Mutating a nanobody against a peptidyl-prolyl isomerase

The target was a peptidyl-prolyl cis-trans isomerase from Sphingomonadales.

Target sequence: MKKALTIFAALSFAIPAAAQDGPEAGAAGSLAWHNNQQSALHILSAADGWHRLEGGVMFRRIAGGGTGPAPTVADEVTLHYTGSFTDGEVFDNSVSRGEPATFPLSRLVEGWQIAVPYMGVGDTAEIVIPAEKAYGLDGRGPIPGGATLLFTIELLGVPSKGV

Starting nanobody, numbered sequentially along the chain: EVQLLESGGGEVQPGGSLRLSCAASGFTLGNYNMSWYRQAPGKQREWVSIITGGGYINYAESVKGRFTISRDNAKNTLYLQMSSLRAEDTAVYYCARIKPIVTIEEDELIDYWGQGTLVTVKP

Predicted structure:
Amino acid sequence: MKKALTIFAALSFAIPAAAQDGPEAGAAGSLAWHNNQQSALHILSAADGWHRLEGGVMFRRIAGGGTGPAPTVADEVTLHYTGSFTDGEVFDNSVSRGEPATFPLSRLVEGWQIAVPYMGVGDTAEIVIPAEKAYGLDGRGPIPGGATLLFTIELLGVPSKGV
Amino acid sequence: EVQLLESGGGEVQPGGSLRLSCAASGFTLGNYNMSWYRQAPGKQREWVSIITGGGYINYAESVKGRFTISRDNAKNTLYLQMSSLRAEDTAVYYCARIKPIVTIEEDELIDYWGQGTLVTVKP
Repeated sequence: MKKALTIFAALSFAIPAAAQDGPEAGAAGSLAWHNNQQSALHILSAADGWHRLEGGVMFRRIAGGGTGPAPTVADEVTLHYTGSFTDGEVFDNSVSRGEPATFPLSRLVEGWQIAVPYMGVGDTAEIVIPAEKAYGLDGRGPIPGGATLLFTIELLGVPSKGV
Repeated sequence: EVQLLESGGGEVQPGGSLRLSCAASGFTLGNYNMSWYRQAPGKQREWVSIITGGGYINYAESVKGRFTISRDNAKNTLYLQMSSLRAEDTAVYYCARIKPIVTIEEDELIDYWGQGTLVTVKP
């Protein structure tokens, strides 16, 4: 009835470690991939400077004093950003284009609307966004469903505030 | 005057290969997010593949393993190498420059697109 071999083979030999990290186990939609997406959020600690915001969005200021003008969701923001998946693959960035991007913050992914108002002009922050505050279980185009997204954002300006 | 001009379409037998090209003008293609879309007769336009300014590449599941997106920055040209073609790959293929992925509520991700090139895979 309780076969240690079945439990051992399914849980301990190849599947728990190698399959979760292997190409097939890392495919979007797999259990290993899902566990990786959740792990990327759960490993972030207050001891390392991470703050948990609304909806589980994780925020850490890594440069700047937080004292510059801060946007509201109603503002445009001028920023550089890099967006990546949990494996480090960059899926979008403004830096390769050589110019910062200006957006209405209200038109950007919900995790940004939650986190960017905590930044002041001159800040750089790291933001990790659970799928629920990004593109959800359905995903969007090249973003698979259930993806945790990692961003580095440099806030360069809030045009409505003269900066 | 952004312009995108696709070429390389044609008729092919099942299992065959084609290489589509998209010559870009009015901007530096390698700095932008570029995609291929396709529209089969009577169907909605669907996303096929992306290469971002940063070099991220992805594919729709229906073409993964058979299609390869690439670019040649010196020629300002985007490519789609298609292999193991199937009847269901028959469509007009469009090259597109797309908006940053971080935007939401966009009715159209596409900034600019070309006129398309027809690919016909015979039954």

All structures and effects on binding were predicted by computer rather than measured.

The first trial made Y32F in the binder's CDR1, where the tyrosine rested against target R97. With this mutation, binding was predicted to stay about the same. The phenylalanine kept the contact, suggesting that the hydroxyl added little. The starting design remained the parent, the best design so far and the basis for the next trial.

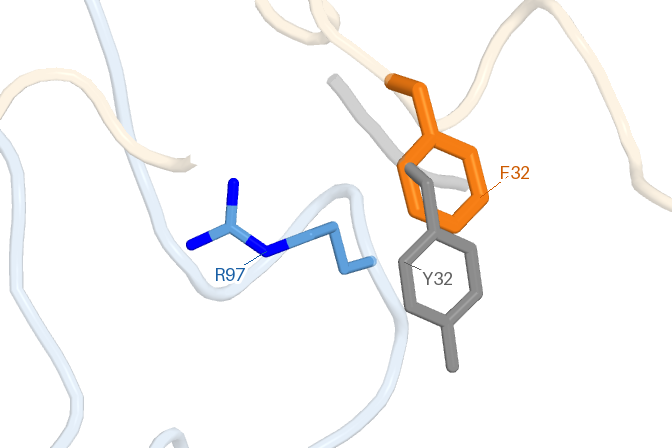
Y32F beside target R97, with the old side chain gray, the new one orange and target residues blue. In every panel, a dashed line is a polar contact in that particular model; a bond that most other predictions lack is treated as absent in the text.

P100N replaced a CDR3 proline that touched target F103. It yielded a binder expected to grip more firmly, which became the parent. The asparagine still met F103, while binder E105 gained contact with target R107 and binder T103 lost contact with target F103. Removing the rigid proline may have let the loop settle more comfortably.

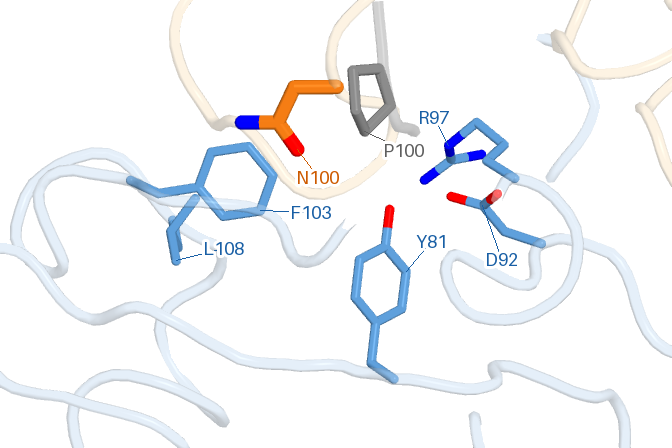
P100N with target Y81, D92, R97, F103 and L108.

E106R reversed the charge of a CDR3 glutamate that formed a salt bridge with target R140. The computed verdict was that it destabilized binding, and it was dropped. The new arginine only grazed R140, probably because an attraction had given way to repulsion between like charges.

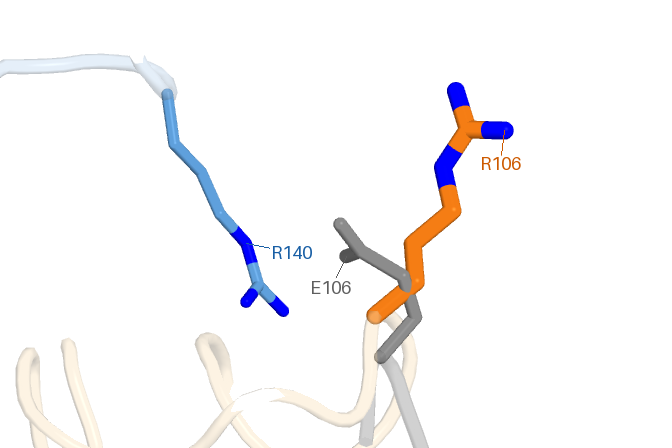
E106R beside target R140.

N33Y put a large aromatic ring in CDR1, where the asparagine hydrogen-bonded to target D92. The variant's modelled grip loosened greatly, so N33 stayed. No reliable binding pose emerged, leaving the cause uncertain, though tyrosine may have been too bulky to reproduce the short polar contact.

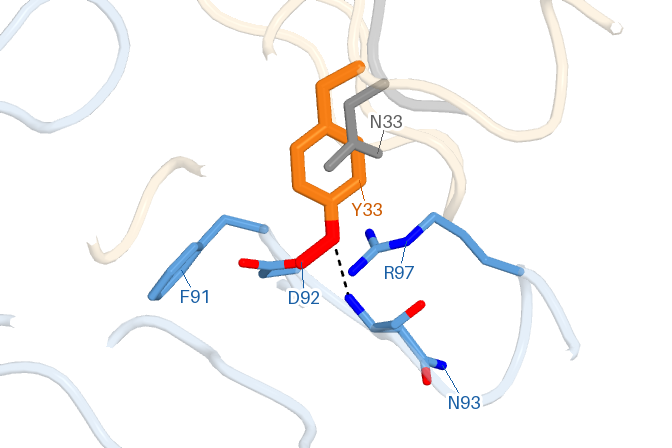
N33Y with target F91, D92, N93 and R97.

N31Q lengthened a CDR1 side chain that brushed target R97. With it introduced, predicted affinity held steady and the parent was kept. The glutamine only skimmed target S96 and R97, so its extra reach apparently found no useful partner.

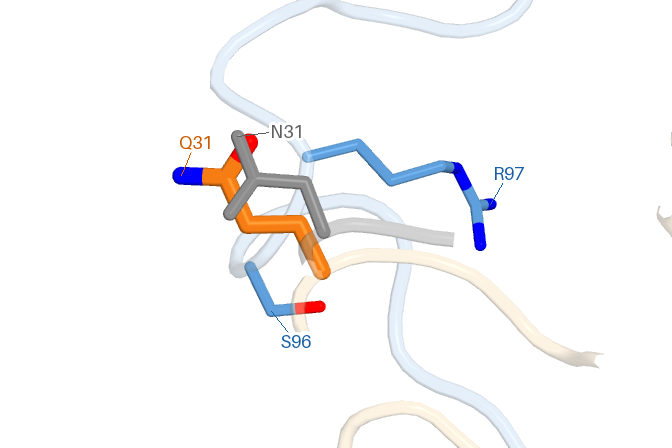
N31Q beside target S96 and R97.

I104L altered a CDR3 residue that lay against target R107 and V109 and shared a backbone-to-backbone hydrogen bond with R107. According to the prediction, the binder was no better or worse at holding the target, and I104 stayed. Leucine preserved these contacts and added target L108. The backbone bond, available to either residue, may have mattered more than side-chain shape.

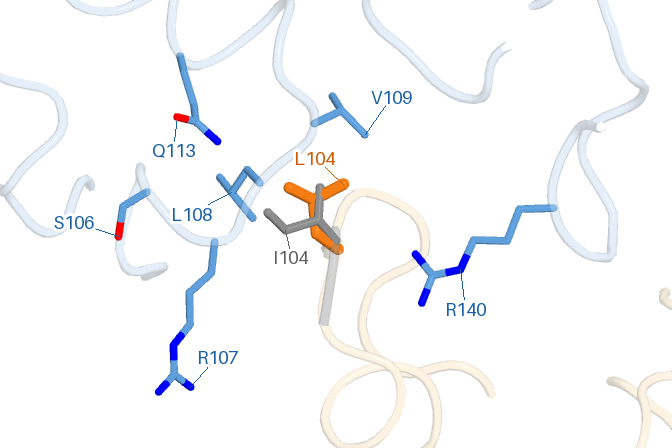
I104L with target R107, L108 and V109.

I101D placed a charge in CDR3, where isoleucine sat against target F91 and D92 and its backbone hydrogen-bonded to target Y135. Binding was predicted to weaken sharply, and the mutation was discarded. The variant could not be placed on the target with confidence. A carboxylate would plausibly be costly to bury beside the F91 ring and would repel D92.

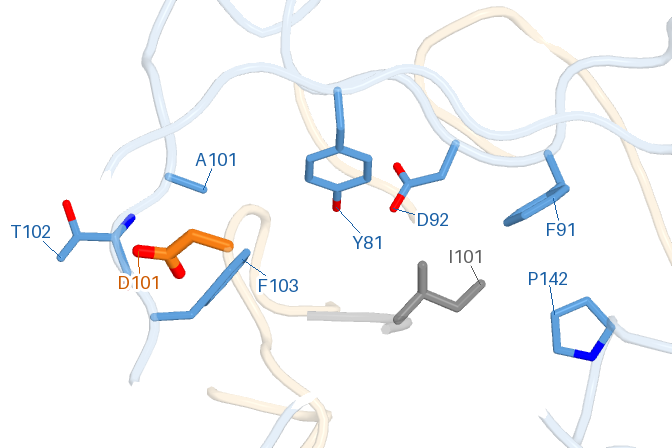
I101D laid onto the parent's pose, with target Y81, F91, D92, F103 and P142.

I101V shortened the same side chain, next to target F91 and D92, by one carbon. This gave a binder expected to grip less firmly than the parent, and it was set aside. Valine retained the contacts and added a backbone hydrogen bond to D92. Elsewhere, binder T52 gained a hydrogen bond to the backbone of target V90, and binder E105 lost touch with target R107. These shifts did not clearly explain the result, but valine may have filled the space less well.

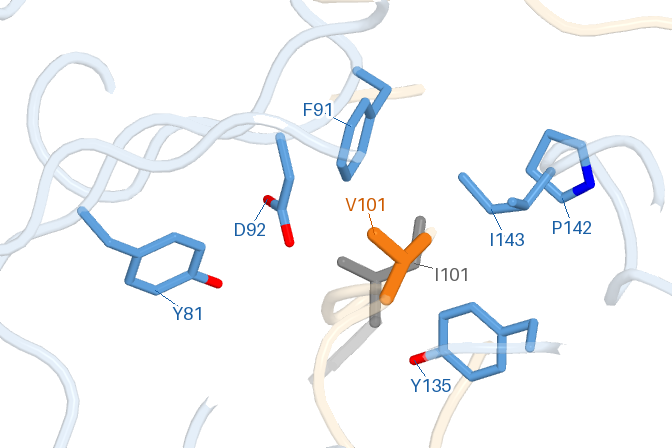
I101V with target Y81, F91, D92, Y135, P142 and I143.

I101L kept the size of the side chain facing target F91 and D92 but moved its branch point. The change was computed to stabilize binding and was carried forward. Leucine kept the contacts and gained a backbone hydrogen bond to D92. Since valine had gained that bond too, the likelier explanation was the fit of a hydrophobic side chain branching farther from the backbone.

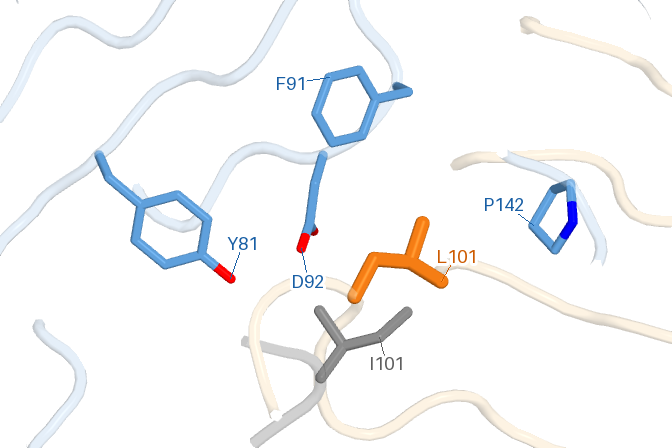
I101L with target Y81, F91, D92 and P142.

Y56T replaced a CDR2 tyrosine that lay across target F85, E89 and F91 and hydrogen-bonded to the backbone of target P142. The predicted grip loosened greatly, and Y56 was retained. Threonine touched E89 and bonded to the backbone of target V90, but lost both phenylalanines and P142. It seemed too small to span this patch.

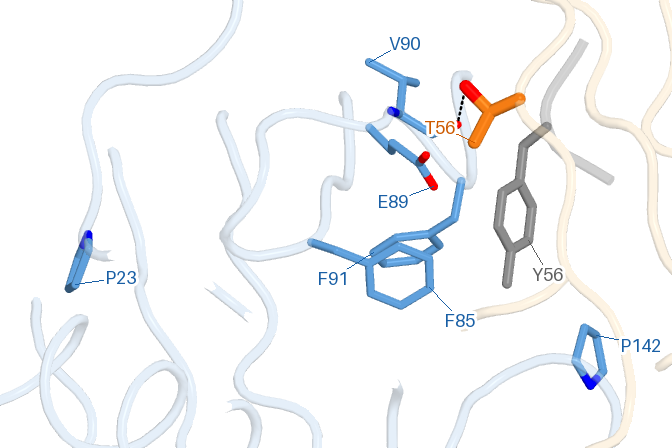
Y56T with target F85, E89, V90, F91 and P142.

Y56L put an aliphatic side chain in place of the same tyrosine, with its contacts to target F85, E89, F91 and P142. Computed affinity fell, leaving the parent unchanged. Leucine reached only F85, and binder N58 also lost its hydrogen bond to the P142 backbone. Hydrophobic bulk apparently served better than threonine but could not replace the ring and its hydroxyl.

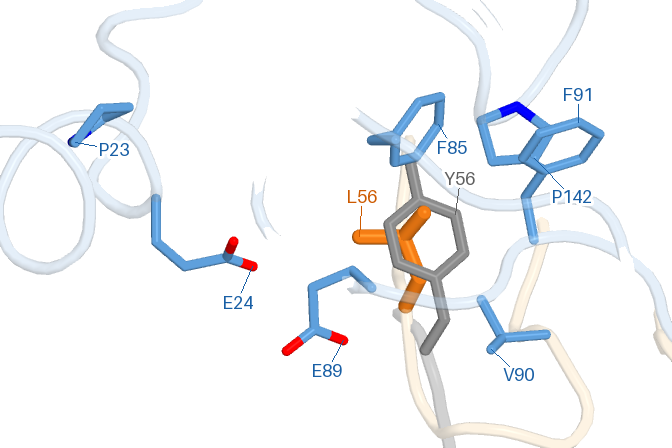
Y56L with target F85, E89, V90, F91 and P142.

N31G removed a CDR1 side chain that, in the current parent, lightly touched target S96 and R97. The prediction had it holding the target about equally well, so it was not adopted. The glycine backbone hydrogen-bonded to S96 and that of binder I104 to target R140, while binder E105 parted from target R107. Together with N31Q, this suggested that the side chain at 31 contributed little.

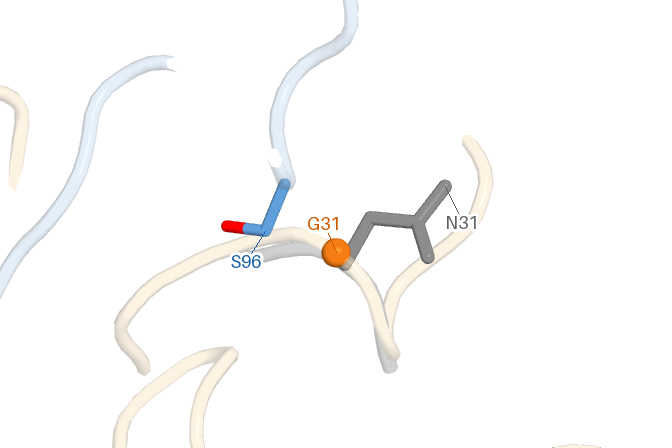
N31G beside target S96.

N33Y was then tried in the parent carrying L101, where N33 still hydrogen-bonded to target D92. Binding was again predicted to weaken severely, and the mutation was rejected. This time the tyrosine leaned on D92 and bonded to the backbone of target N93. Binder I104 and L109 gained contacts with target R140, but binder T52, T103 and I104 lost contacts with target F91, R107 and V109, respectively. The ring probably cost the D92 bond and disturbed the wider fit.

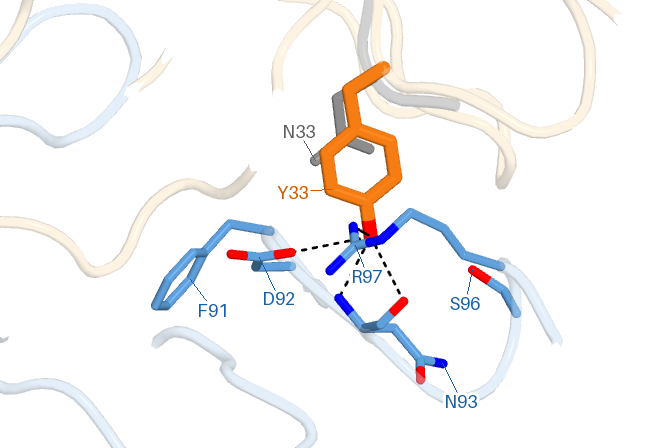
N33Y with target F91, D92, N93, S96 and R97.

T103M replaced a CDR3 threonine that hydrogen-bonded to the backbone of target R107 and, through its own backbone, to target R140. The resulting binder was modelled as gripping more firmly and became the parent. Methionine gave up those bonds but lay against target F103 and R107. The backbones of binder M103 and V102 bonded to target Y135, V102 reached target L108, and the backbone of binder I104 bonded to R140. The long, flexible side chain probably seated the loop well enough to outweigh other losses: binder I104 left target V109, binder E105 left R107, and binder E106 lost its salt bridge.

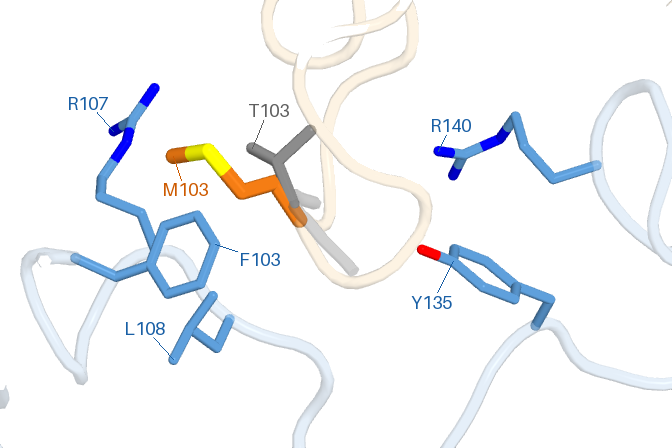
T103M with target F103, R107, L108, Y135 and R140.

I104V trimmed the CDR3 isoleucine, which now touched target R107 and L108 and made backbone hydrogen bonds to target R107 and R140. The predicted grip neither tightened nor loosened, and the parent stood. Valine lost the packing against R107 but kept L108 and the backbone bonds. As with leucine, the backbone seemed to do much of the work.

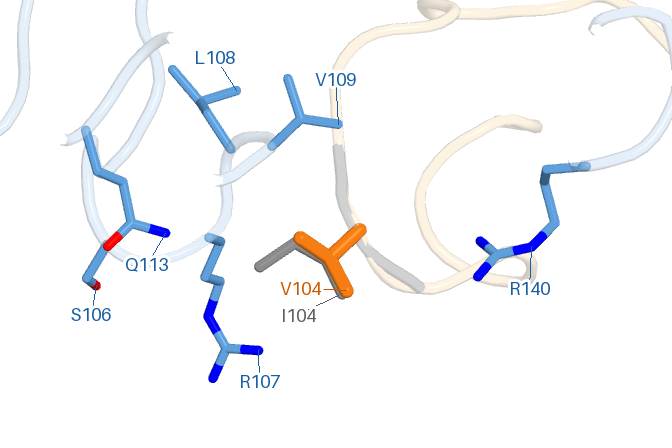
I104V with target R107, L108, V109 and R140.

G54D added an acidic side chain at a CDR2 position that had no consistent contact with the target. Predicted affinity rose, and the mutation was kept. The aspartate rested on target V90 and hydrogen-bonded to target N93, probably extending the interface to a polar partner that glycine could not reach.

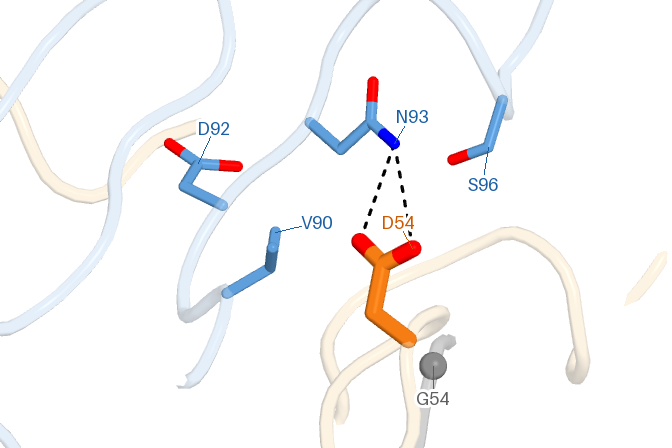
G54D with target V90, D92, N93 and S96.

G55T changed the neighbouring CDR2 glycine, which also lacked a lasting target contact. By the prediction, the binder held the target no better or worse, so G55 stayed. Threonine merely brushed target E89, apparently too lightly to matter.

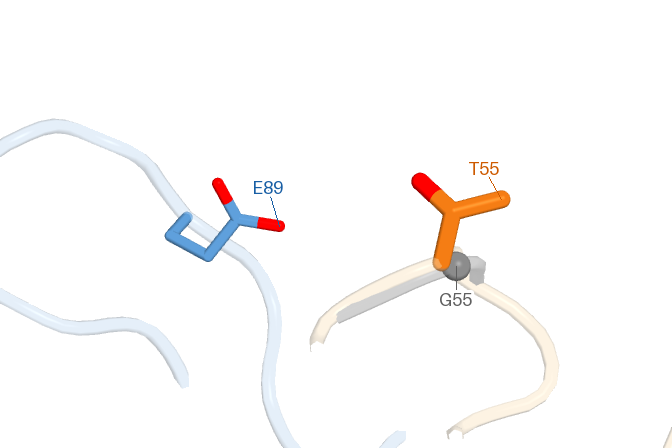
G55T beside target E89.

L109F enlarged a CDR3 leucine that made only glancing contact with target Y135 and R140. Binding was predicted to improve, and the mutation was adopted. Phenylalanine settled against target Y135, R140 and P142, while binder E106 gained contact with target G141. A broad, flat ring likely suited these aromatic, arginine and proline surfaces better than leucine had.

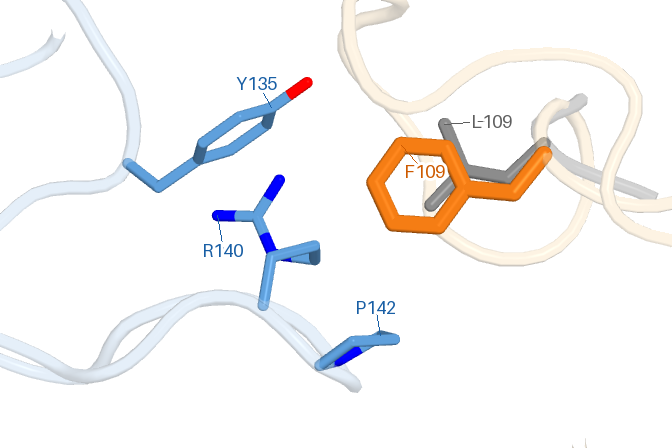
L109F with target Y135, R140 and P142.

The best design overall combined G54D, P100N, I101L, T103M and L109F. It was predicted to bind far better than the start, and its interface was modelled with confidence.

Its sequence: EVQLLESGGGEVQPGGSLRLSCAASGFTLGNYNMSWYRQAPGKQREWVSIITGDGYINYAESVKGRFTISRDNAKNTLYLQMSSLRAEDTAVYYCARIKNLVMIEEDEFIDYWGQGTLVTVKP

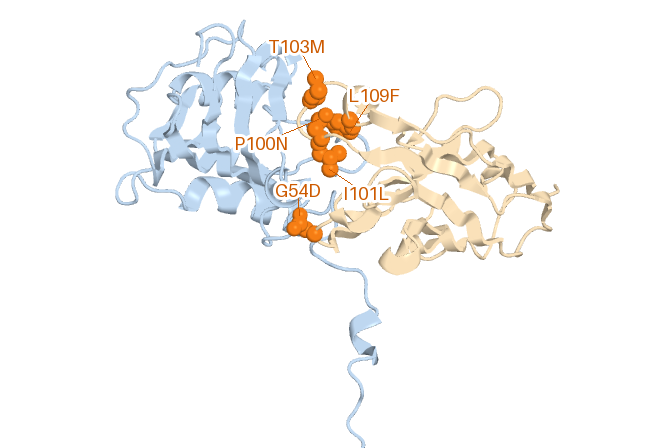
The whole final complex, with the target pale blue, the binder pale orange and side chains that differ from the start as orange spheres.

Against this target, the predictions favored a CDR3 with a well-fitted hydrophobic centre: leucine at 101 against target F91, methionine at 103 against target F103 and R107, and phenylalanine at 109 against target Y135, R140 and P142. Asparagine was preferred to proline at 100. Binder V102 sat among target Y81, F103, W112 and F151, though no trial tested it. Outside CDR3, the predictions favored a compact hydrogen-bonding residue at 33 for target D92, aspartate at 54 for target N93, and tyrosine at 56 to span target F85, F91 and P142.

Binder positions 31, 32, 55 and 104 tolerated the mutations tried, with no predicted gain. The changes to avoid, by these predictions, were a bulky ring at 33, loss of the tyrosine at 56, an acidic or shorter side chain at 101, and a positive charge at 106 facing target R140.